Client: The target is a homolog of the protein translation factor SUI1, from Megamimivirinae.

Its sequence is: MLNRIIYDPFNDGLDTEQHFEKIHIKTKQRTKTKSITIIENIPEKIDLKLFLKKLKYTFHCSGSIQQNYDDDSKFIQLSGDHRELVKNFLIKNSIVKESNIVMHGY

The starting nanobody is: AVQLQASGGGFVQPGGSLRLSCAASGFTFELYDMGWFRQAPGKEREFVSYIGWLPGDTYYEDSVKGRFTISRDNSKNTVYLQMNSLRAEDTATYYCAAADFFGSSIRNNGADYWGQGTQVTVSS

Computed backbone of the complex, before any changes:
């Protein structure tokens, strides 16, 4: 019944007051002309390898799964500035509600 | 070249069952949304069901919900449609389709690739 890892946007009237940790999308400038996109707190239910493969395919970029030194948590790093594209991708694929996405600037 | 090869159609009595298969090649199957559409003679093609690239992401047109089940096997690059409790109005050519993304609304105007279809005829 329930292998759904994404919410159903047609039933968005469900009031799920969330313990749900928000997904964080950041960019960092590596050089004057090169930046990266960092995606943190991806729900554990999502297969990170498949998700990364889809992101690289969709955005035509390189990327990797990285691990935070301090707490062993994992995040995705993509080449280039894809903040808005990642946000739109997450919403279009019904992975999270927009209210559960935190966008960071430089 | 991309190929979508649908099979498993046939003649069946009302209340019967059929299982359609669609074998895919020429693209990265596991990253695509897959769908089934159908078209009766003289009518517009209509959406039946899709299964997304993420596990558990399935959707059904209301008239087939509860009777049809879509599934996929990424190791075989194949999508299936199990059709139970078939009715005369299910008679159509069934097409499989692939899209990089169908979208949450399941509209069919965005499919990237189409198969040639397989005929399903439900008649007594």

What is the site like?

Consultant: It is largely helical, mixing hydrophobic side chains with lysines. In the binder's CDR1, Glu30 pairs with target Lys53, while Leu31 and Tyr32 rest against target Tyr57. Trp53 in CDR2 sits among target Leu50, Phe51, Lys54 and Phe89, and CDR3 reaches target Lys54, Lys92 and Asn93. All structures and binding outcomes here are computed predictions, not measurements.

Client: What does trial 1, aspartate 100 to asparagine, do?

Consultant: It is predicted to be deleterious. Asp100 in CDR3 makes a salt bridge and a backbone hydrogen bond with target Lys54, whereas the mutant has no reliable placement. Asparagine is similar in shape, so the lost charge probably matters in this setting.

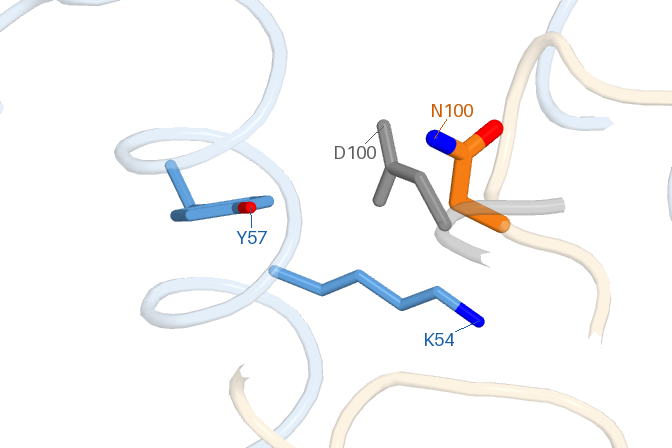
Aspartate 100 to asparagine, with the old side chain gray, the new one orange, and target Lys54 and Tyr57 blue. The close-ups each come from a single predicted structure, whose polar contacts are dashed; the discussion ignores those that don't recur across predictions.

Client: And trial 2, phenylalanine 101 to tyrosine?

Consultant: That is predicted to be neutral. This CDR3 ring stays against target Lys92 and Asn93, adding contact with Arg4 and a hydrogen bond to the Lys92 backbone, without evident gain. The starting design remains the template, the best so far, on which each trial builds.

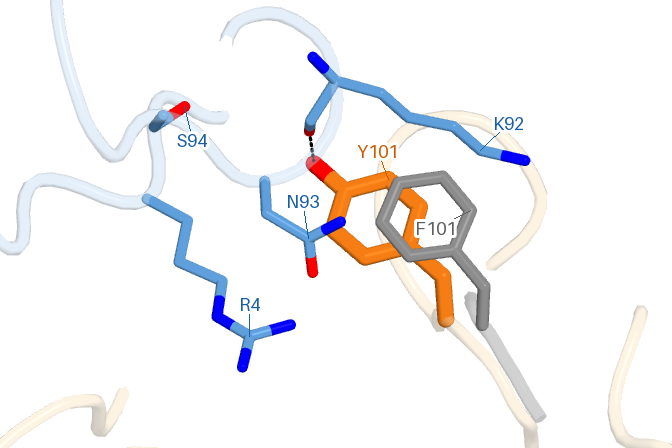
Phenylalanine 101 to tyrosine, beside target Arg4, Lys92 and Asn93.

Client: Trial 3 combines leucine 54 to tryptophan, glycine 56 to tryptophan, aspartate 100 to glutamate and serine 105 to valine.

Consultant: This is expected to be a weaker binder. In the template, Leu54 touches target Ile95, while Gly56 and Ser105 have no steady partner. Two bulky rings might crowd CDR2, but the variant's position is too uncertain to tell.

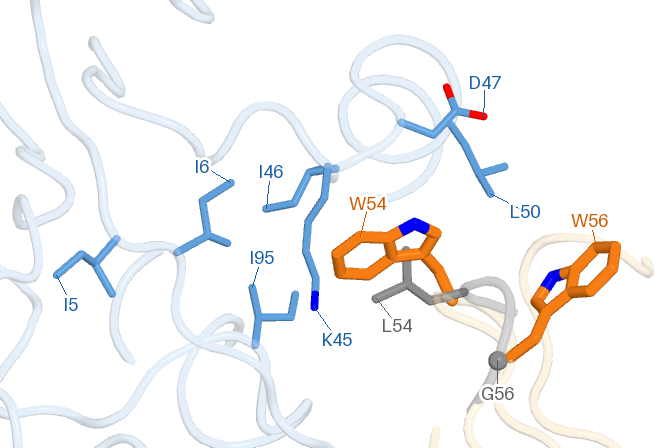
Leucine 54 and glycine 56, each to tryptophan, near target Ile46, Leu50 and Ile95.

Client: What about trial 4: tyrosine 32 to phenylalanine, proline 55 to histidine, tyrosine 59 to valine and serine 105 to methionine?

Consultant: The set is predicted to be harmful. The binder shifts and its His55 meets target Lys45 and Ile46. However, Phe32 lacks the hydroxyl and loses the hydrogen bond to target Tyr57, and binder Asp57 loses its salt bridge with target Arg4.

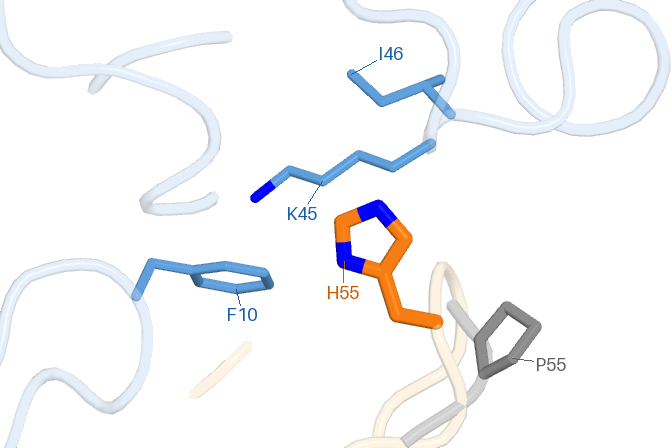
Proline 55 to histidine, with target Phe10, Lys45 and Ile46.

Client: Trial 5 takes glutamate 30 to leucine, leucine 31 to glutamate and aspartate 100 to tryptophan.

Consultant: A much weaker binder is expected. No trustworthy pose emerges. The mutations remove the acids paired with target Lys53 and Lys54 and put a charge where Leu31 provides nonpolar packing; any of these could contribute.

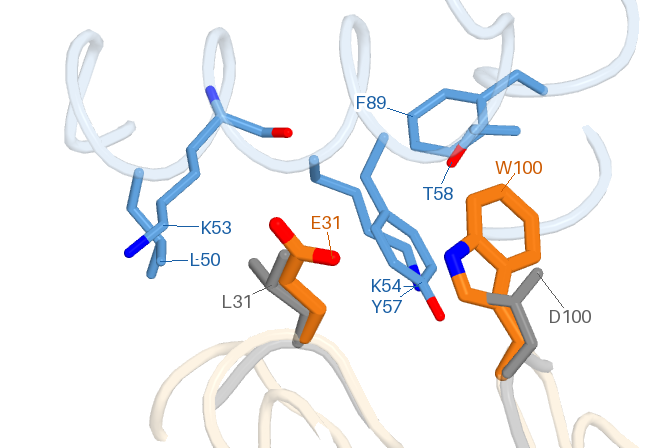
Aspartate 100 to tryptophan and leucine 31 to glutamate, overlaid on the template's pose, with target Lys53, Lys54 and Tyr57.

Client: And trial 6, with threonine 28 to glutamine, tryptophan 53 to tyrosine and leucine 54 to valine?

Consultant: It is predicted to be strongly deleterious. Binder Trp53 covers the hydrophobic patch and hydrogen bonds to target Asn93. Smaller residues at 53 and 54 plausibly cover less, though their contacts cannot be assigned.

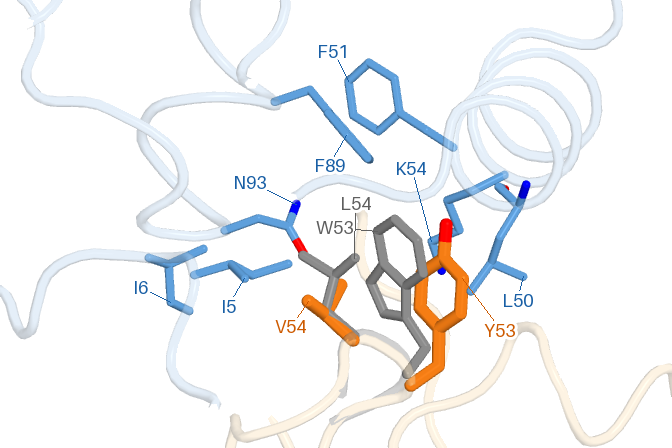
Tryptophan 53 to tyrosine and leucine 54 to valine, overlaid on the template's pose, with target Leu50, Phe51 and Phe89.

Client: Trial 7 has leucine 31 to glutamate, aspartate 100 to methionine and serine 104 to phenylalanine.

Consultant: Together they are predicted to be very harmful. Binder Leu31 and Asp100 both hold target Lys54, and the variant finds no dependable fit. A glutamate near lysines looks attractive, but their long carbon stems may suit leucine better.

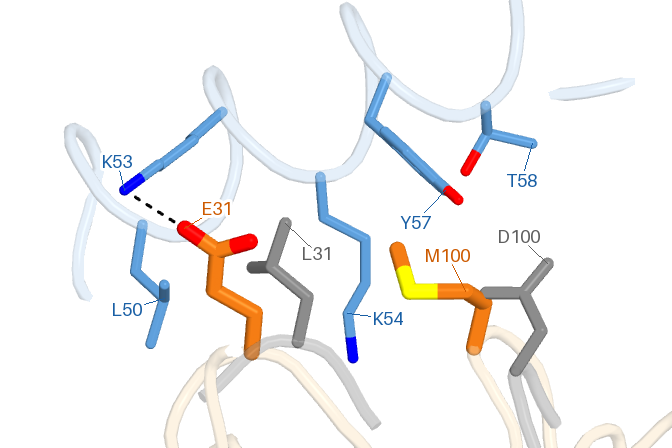
Leucine 31 to glutamate and aspartate 100 to methionine, near target Lys53, Lys54 and Tyr57.

Client: How does trial 8 fare, with tryptophan 53 to tyrosine, aspartate 100 to tyrosine and phenylalanine 101 to glutamine?

Consultant: It is expected to be a far weaker binder. It gives up the large central ring, the salt bridge to target Lys54 and the ring against target Lys92 at once, leaving the new interface unresolved.

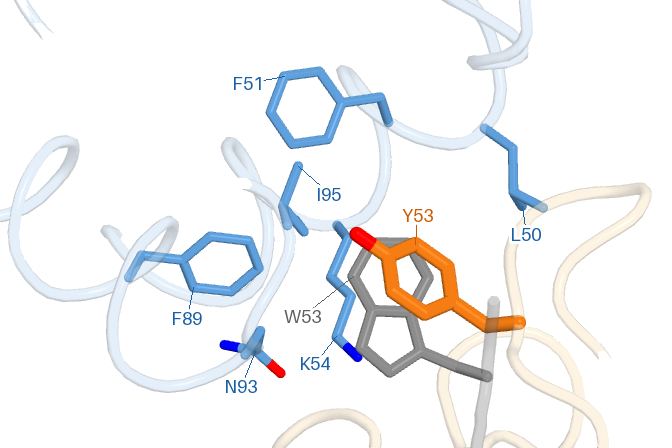
Tryptophan 53 to tyrosine, among target Leu50, Phe51, Phe89 and Asn93.

Client: Trial 9 is phenylalanine 102 to aspartate.

Consultant: This mutation is predicted to be harmless, and the template stays. Phe102 in CDR3 has no steady contact. Asp102 gains a backbone hydrogen bond with target Lys92, but binder Asp100 loses its own with target Lys54, perhaps an even trade.

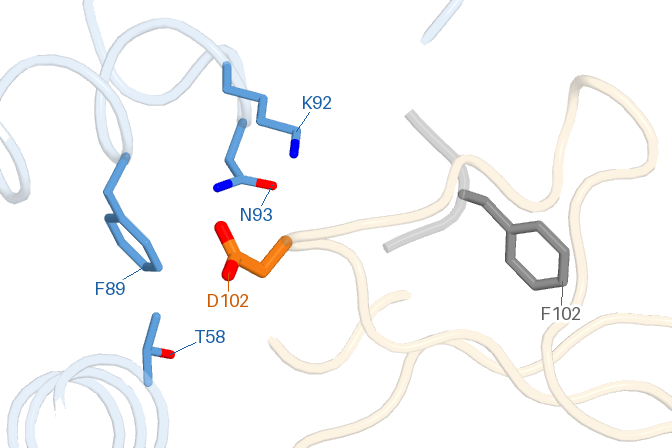
Phenylalanine 102 to aspartate, with the old binder overlaid on the new pose, near target Lys92 and Asn93.

Client: Trial 10 takes leucine 31 to valine, leucine 54 to glutamine, aspartate 100 to tyrosine and phenylalanine 101 to tryptophan.

Consultant: The combination is predicted to be deleterious. Every replaced residue touches the target, across all three CDRs. Without a credible pose for the variant, no single mutation can be blamed.

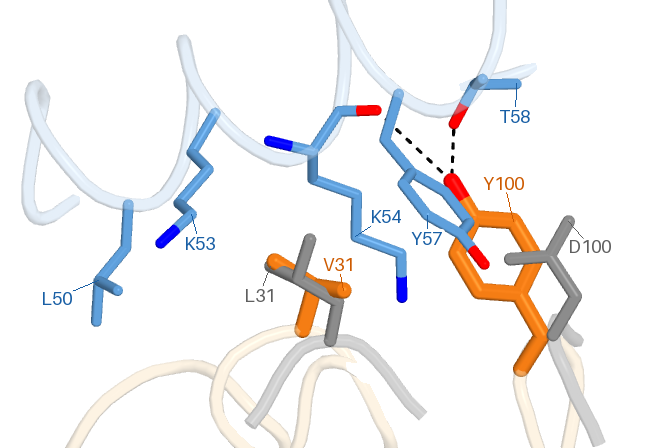
Leucine 31 to valine and aspartate 100 to tyrosine, beside target Lys53, Lys54 and Tyr57.

Client: What of trial 11: threonine 28 to glutamine, tryptophan 53 to threonine and threonine 58 to tryptophan?

Consultant: A much weaker binder is expected. Of these binder residues, only Trp53 steadily touches the target, so shrinking it is the likeliest cause, although the variant cannot be placed with confidence.

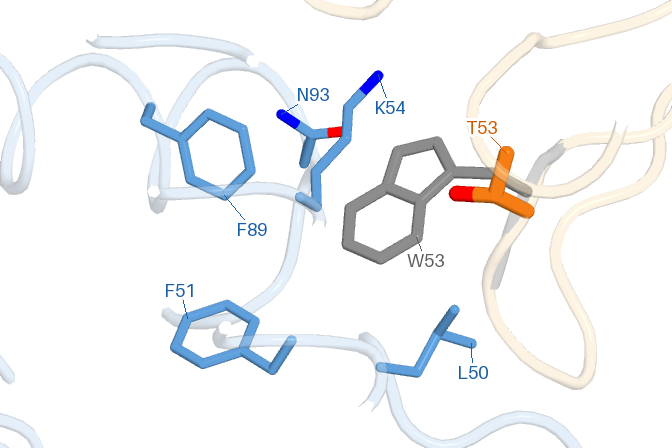
Tryptophan 53 to threonine, overlaid on the template's pose, with target Leu50, Phe51 and Phe89.

Client: Trial 12 is tyrosine 32 to histidine.

Consultant: It is predicted to be neutral and is not kept. Binder Tyr32 lies against target Tyr57 and hydrogen bonds to it, whereas histidine only grazes it. That interaction therefore seems dispensable.

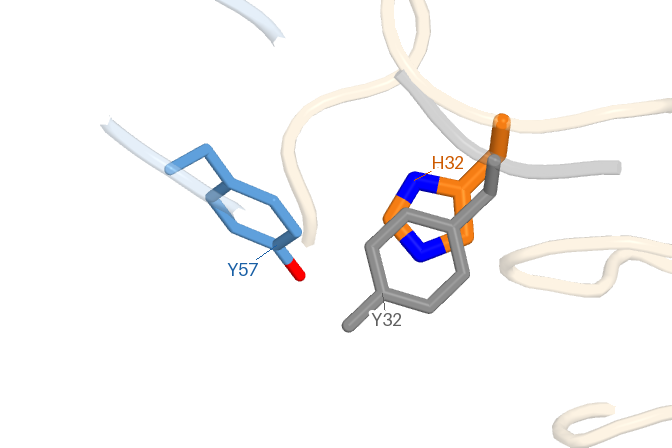
Tyrosine 32 to histidine, beside target Tyr57.

Client: And trial 13, with leucine 31 to histidine, tyrosine 32 to phenylalanine and glycine 56 to tyrosine?

Consultant: These are predicted to be very harmful. The complex has no convincing arrangement. Since binder position 32 tolerates histidine, suspicion falls more on losing Leu31's packing against target Lys53, Lys54 and Tyr57, or on adding bulk at 56.

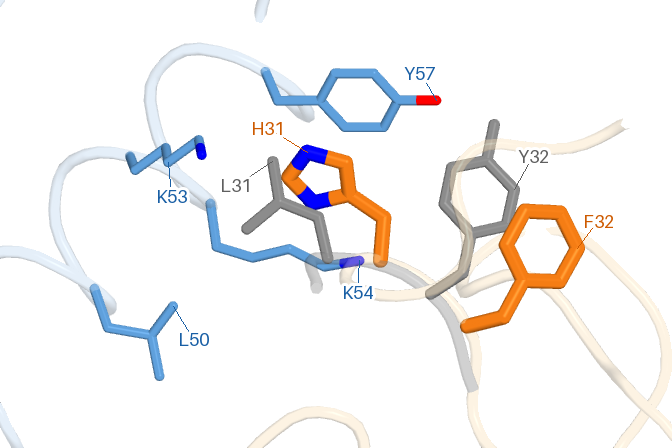
Leucine 31 to histidine and tyrosine 32 to phenylalanine, near target Lys53, Lys54 and Tyr57.

Client: Trial 14 is aspartate 57 to arginine.

Consultant: This is predicted to be beneficial, and the variant becomes the template. The CDR2 salt bridge to target Arg4 goes, the binder shifts, and Arg57 hydrogen bonds to the backbone of target Asn93 and Ser94. Arginine's reach and hydrogen bond donors probably suit those backbone carbonyls.

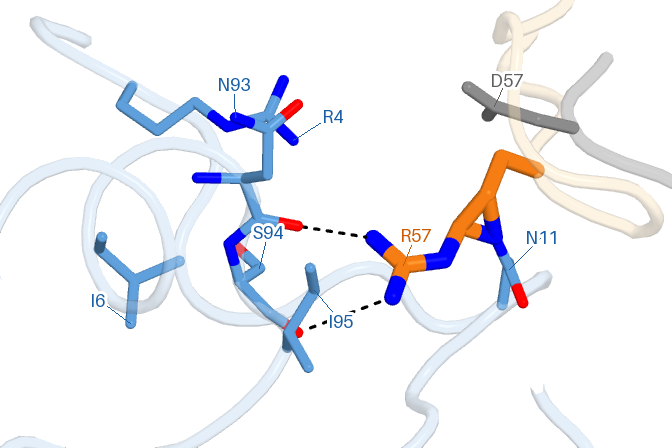
Aspartate 57 to arginine, with target Arg4, Asn93 and Ser94.

Client: Trial 15 adds threonine 28 to proline, aspartate 100 to serine, phenylalanine 101 to tyrosine and phenylalanine 102 to aspartate.

Consultant: It is expected to be a stronger binder, and all four carry forward. In a shifted pose, Pro28 in CDR1 settles against target Tyr57, which threonine only brushes. Tyr101 trades target Arg4 for Thr58 and Phe89 while keeping Lys92, and binder Asp102 has no steady partner. Ser100 loses the salt bridge with target Lys54 but keeps the backbone hydrogen bond. The new packing may offset the lost charge, though no mutation earns the credit alone.

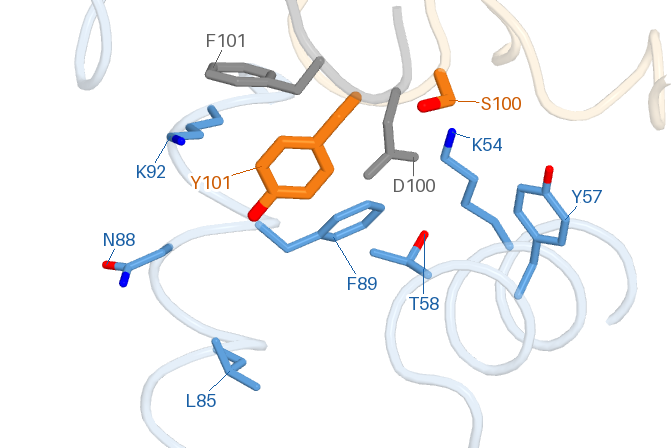
Phenylalanine 101 to tyrosine and aspartate 100 to serine, near target Lys54, Thr58, Phe89 and Lys92.

Client: What about trial 16: aspartate 33 to serine, glycine 52 to serine and glycine 103 to glutamate?

Consultant: The trio is predicted to be helpful and joins the template. Neither the old residues nor the new serines steadily touch the target, but Glu103 lies against target Lys92 and bonds to it backbone to backbone. As the binder shifts, Pro55 reaches target Leu50 and Asp102 engages target Asn93, while Tyr101 leaves target Thr58. The serines might act indirectly, through loop shape.

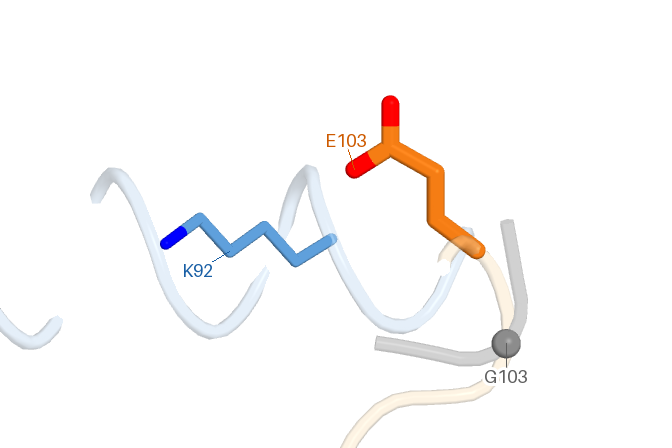
Glycine 103 to glutamate, with the old binder overlaid on the new pose, beside target Lys92.

Client: Trial 17 takes arginine 57 to asparagine, serine 100 to aspartate, tyrosine 101 to phenylalanine and aspartate 102 to proline.

Consultant: That is predicted to be strongly deleterious. Asp100 regains the salt bridge to target Lys54 and Phe101 still packs, but the binder moves. Asn57 loses steady contact, Pro102 loses the bond to target Asn93, and Glu103 lets go of target Lys92. Proline, rigid and lacking a backbone NH, may distort CDR3.

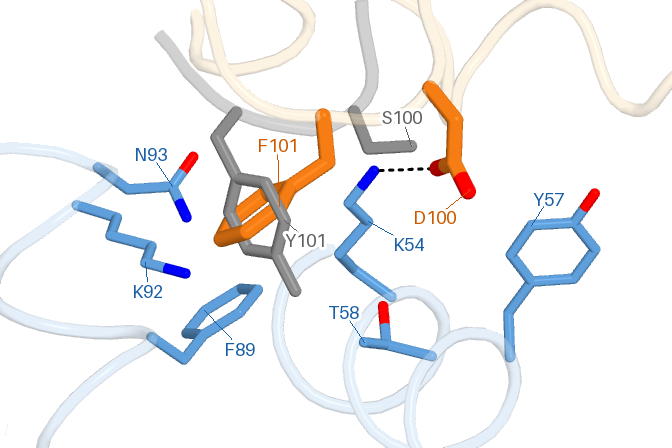
Tyrosine 101 to phenylalanine and serine 100 to aspartate, near target Lys54, Phe89 and Lys92.

Client: Trial 18 is arginine 57 to phenylalanine.

Consultant: A weaker binder is expected. Arg57 touches target Pro9 and bonds to the backbone of Asn93 and Ser94. Phenylalanine instead meets target Ile6 in a shifted pose, and its inability to donate those bonds probably explains the loss.

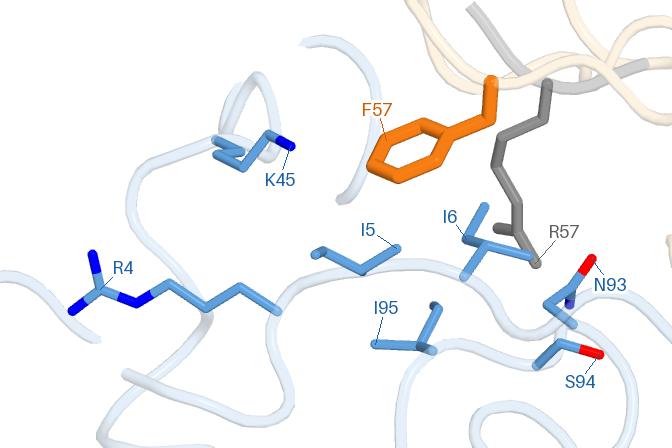
Arginine 57 to phenylalanine, with target Ile6, Asn93 and Ser94.

Client: Which design is best overall?

Consultant: The one from trial 16, which also carries the mutations of trials 14 and 15. It has a confidently modelled interface and is expected to be a far stronger binder than the start.

Its sequence is: AVQLQASGGGFVQPGGSLRLSCAASGFPFELYSMGWFRQAPGKEREFVSYISWLPGRTYYEDSVKGRFTISRDNSKNTVYLQMNSLRAEDTATYYCAAASYDESSIRNNGADYWGQGTQVTVSS

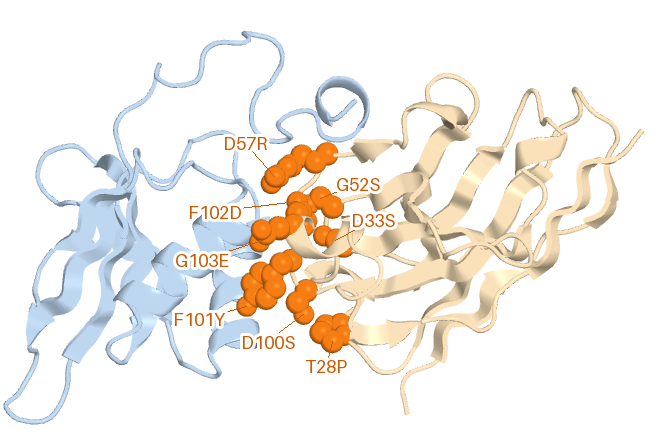
The final complex, with the target pale blue, the binder pale orange and side chains that differ from the start as orange spheres.

Client: So what does this target want from a binder?

Consultant: The predictions favor a hydrophobic center: tryptophan at binder position 53 against target Leu50, Phe51 and Phe89, and leucine at 31 against target Lys53, Lys54 and Tyr57. Every variant replacing either fares worse, though always with other mutations present.

Around that center, they favor hydrogen bonds to target Lys92, Asn93 and Ser94. Arginine at binder position 57 has the clearest support. Tyr101, Asp102 and Glu103 in CDR3, like Pro28 in CDR1, are favored as parts of combinations, while binder position 32 has some latitude.

They argue against shrinking binder Trp53, making Leu31 polar, or putting phenylalanine at 57, and possibly proline at 102. Salt bridges depend on context: aspartate beats asparagine at binder position 100 in the starting design, yet the best design has serine there. Avoid pursuing a charge pair at the expense of packing and backbone hydrogen bonds.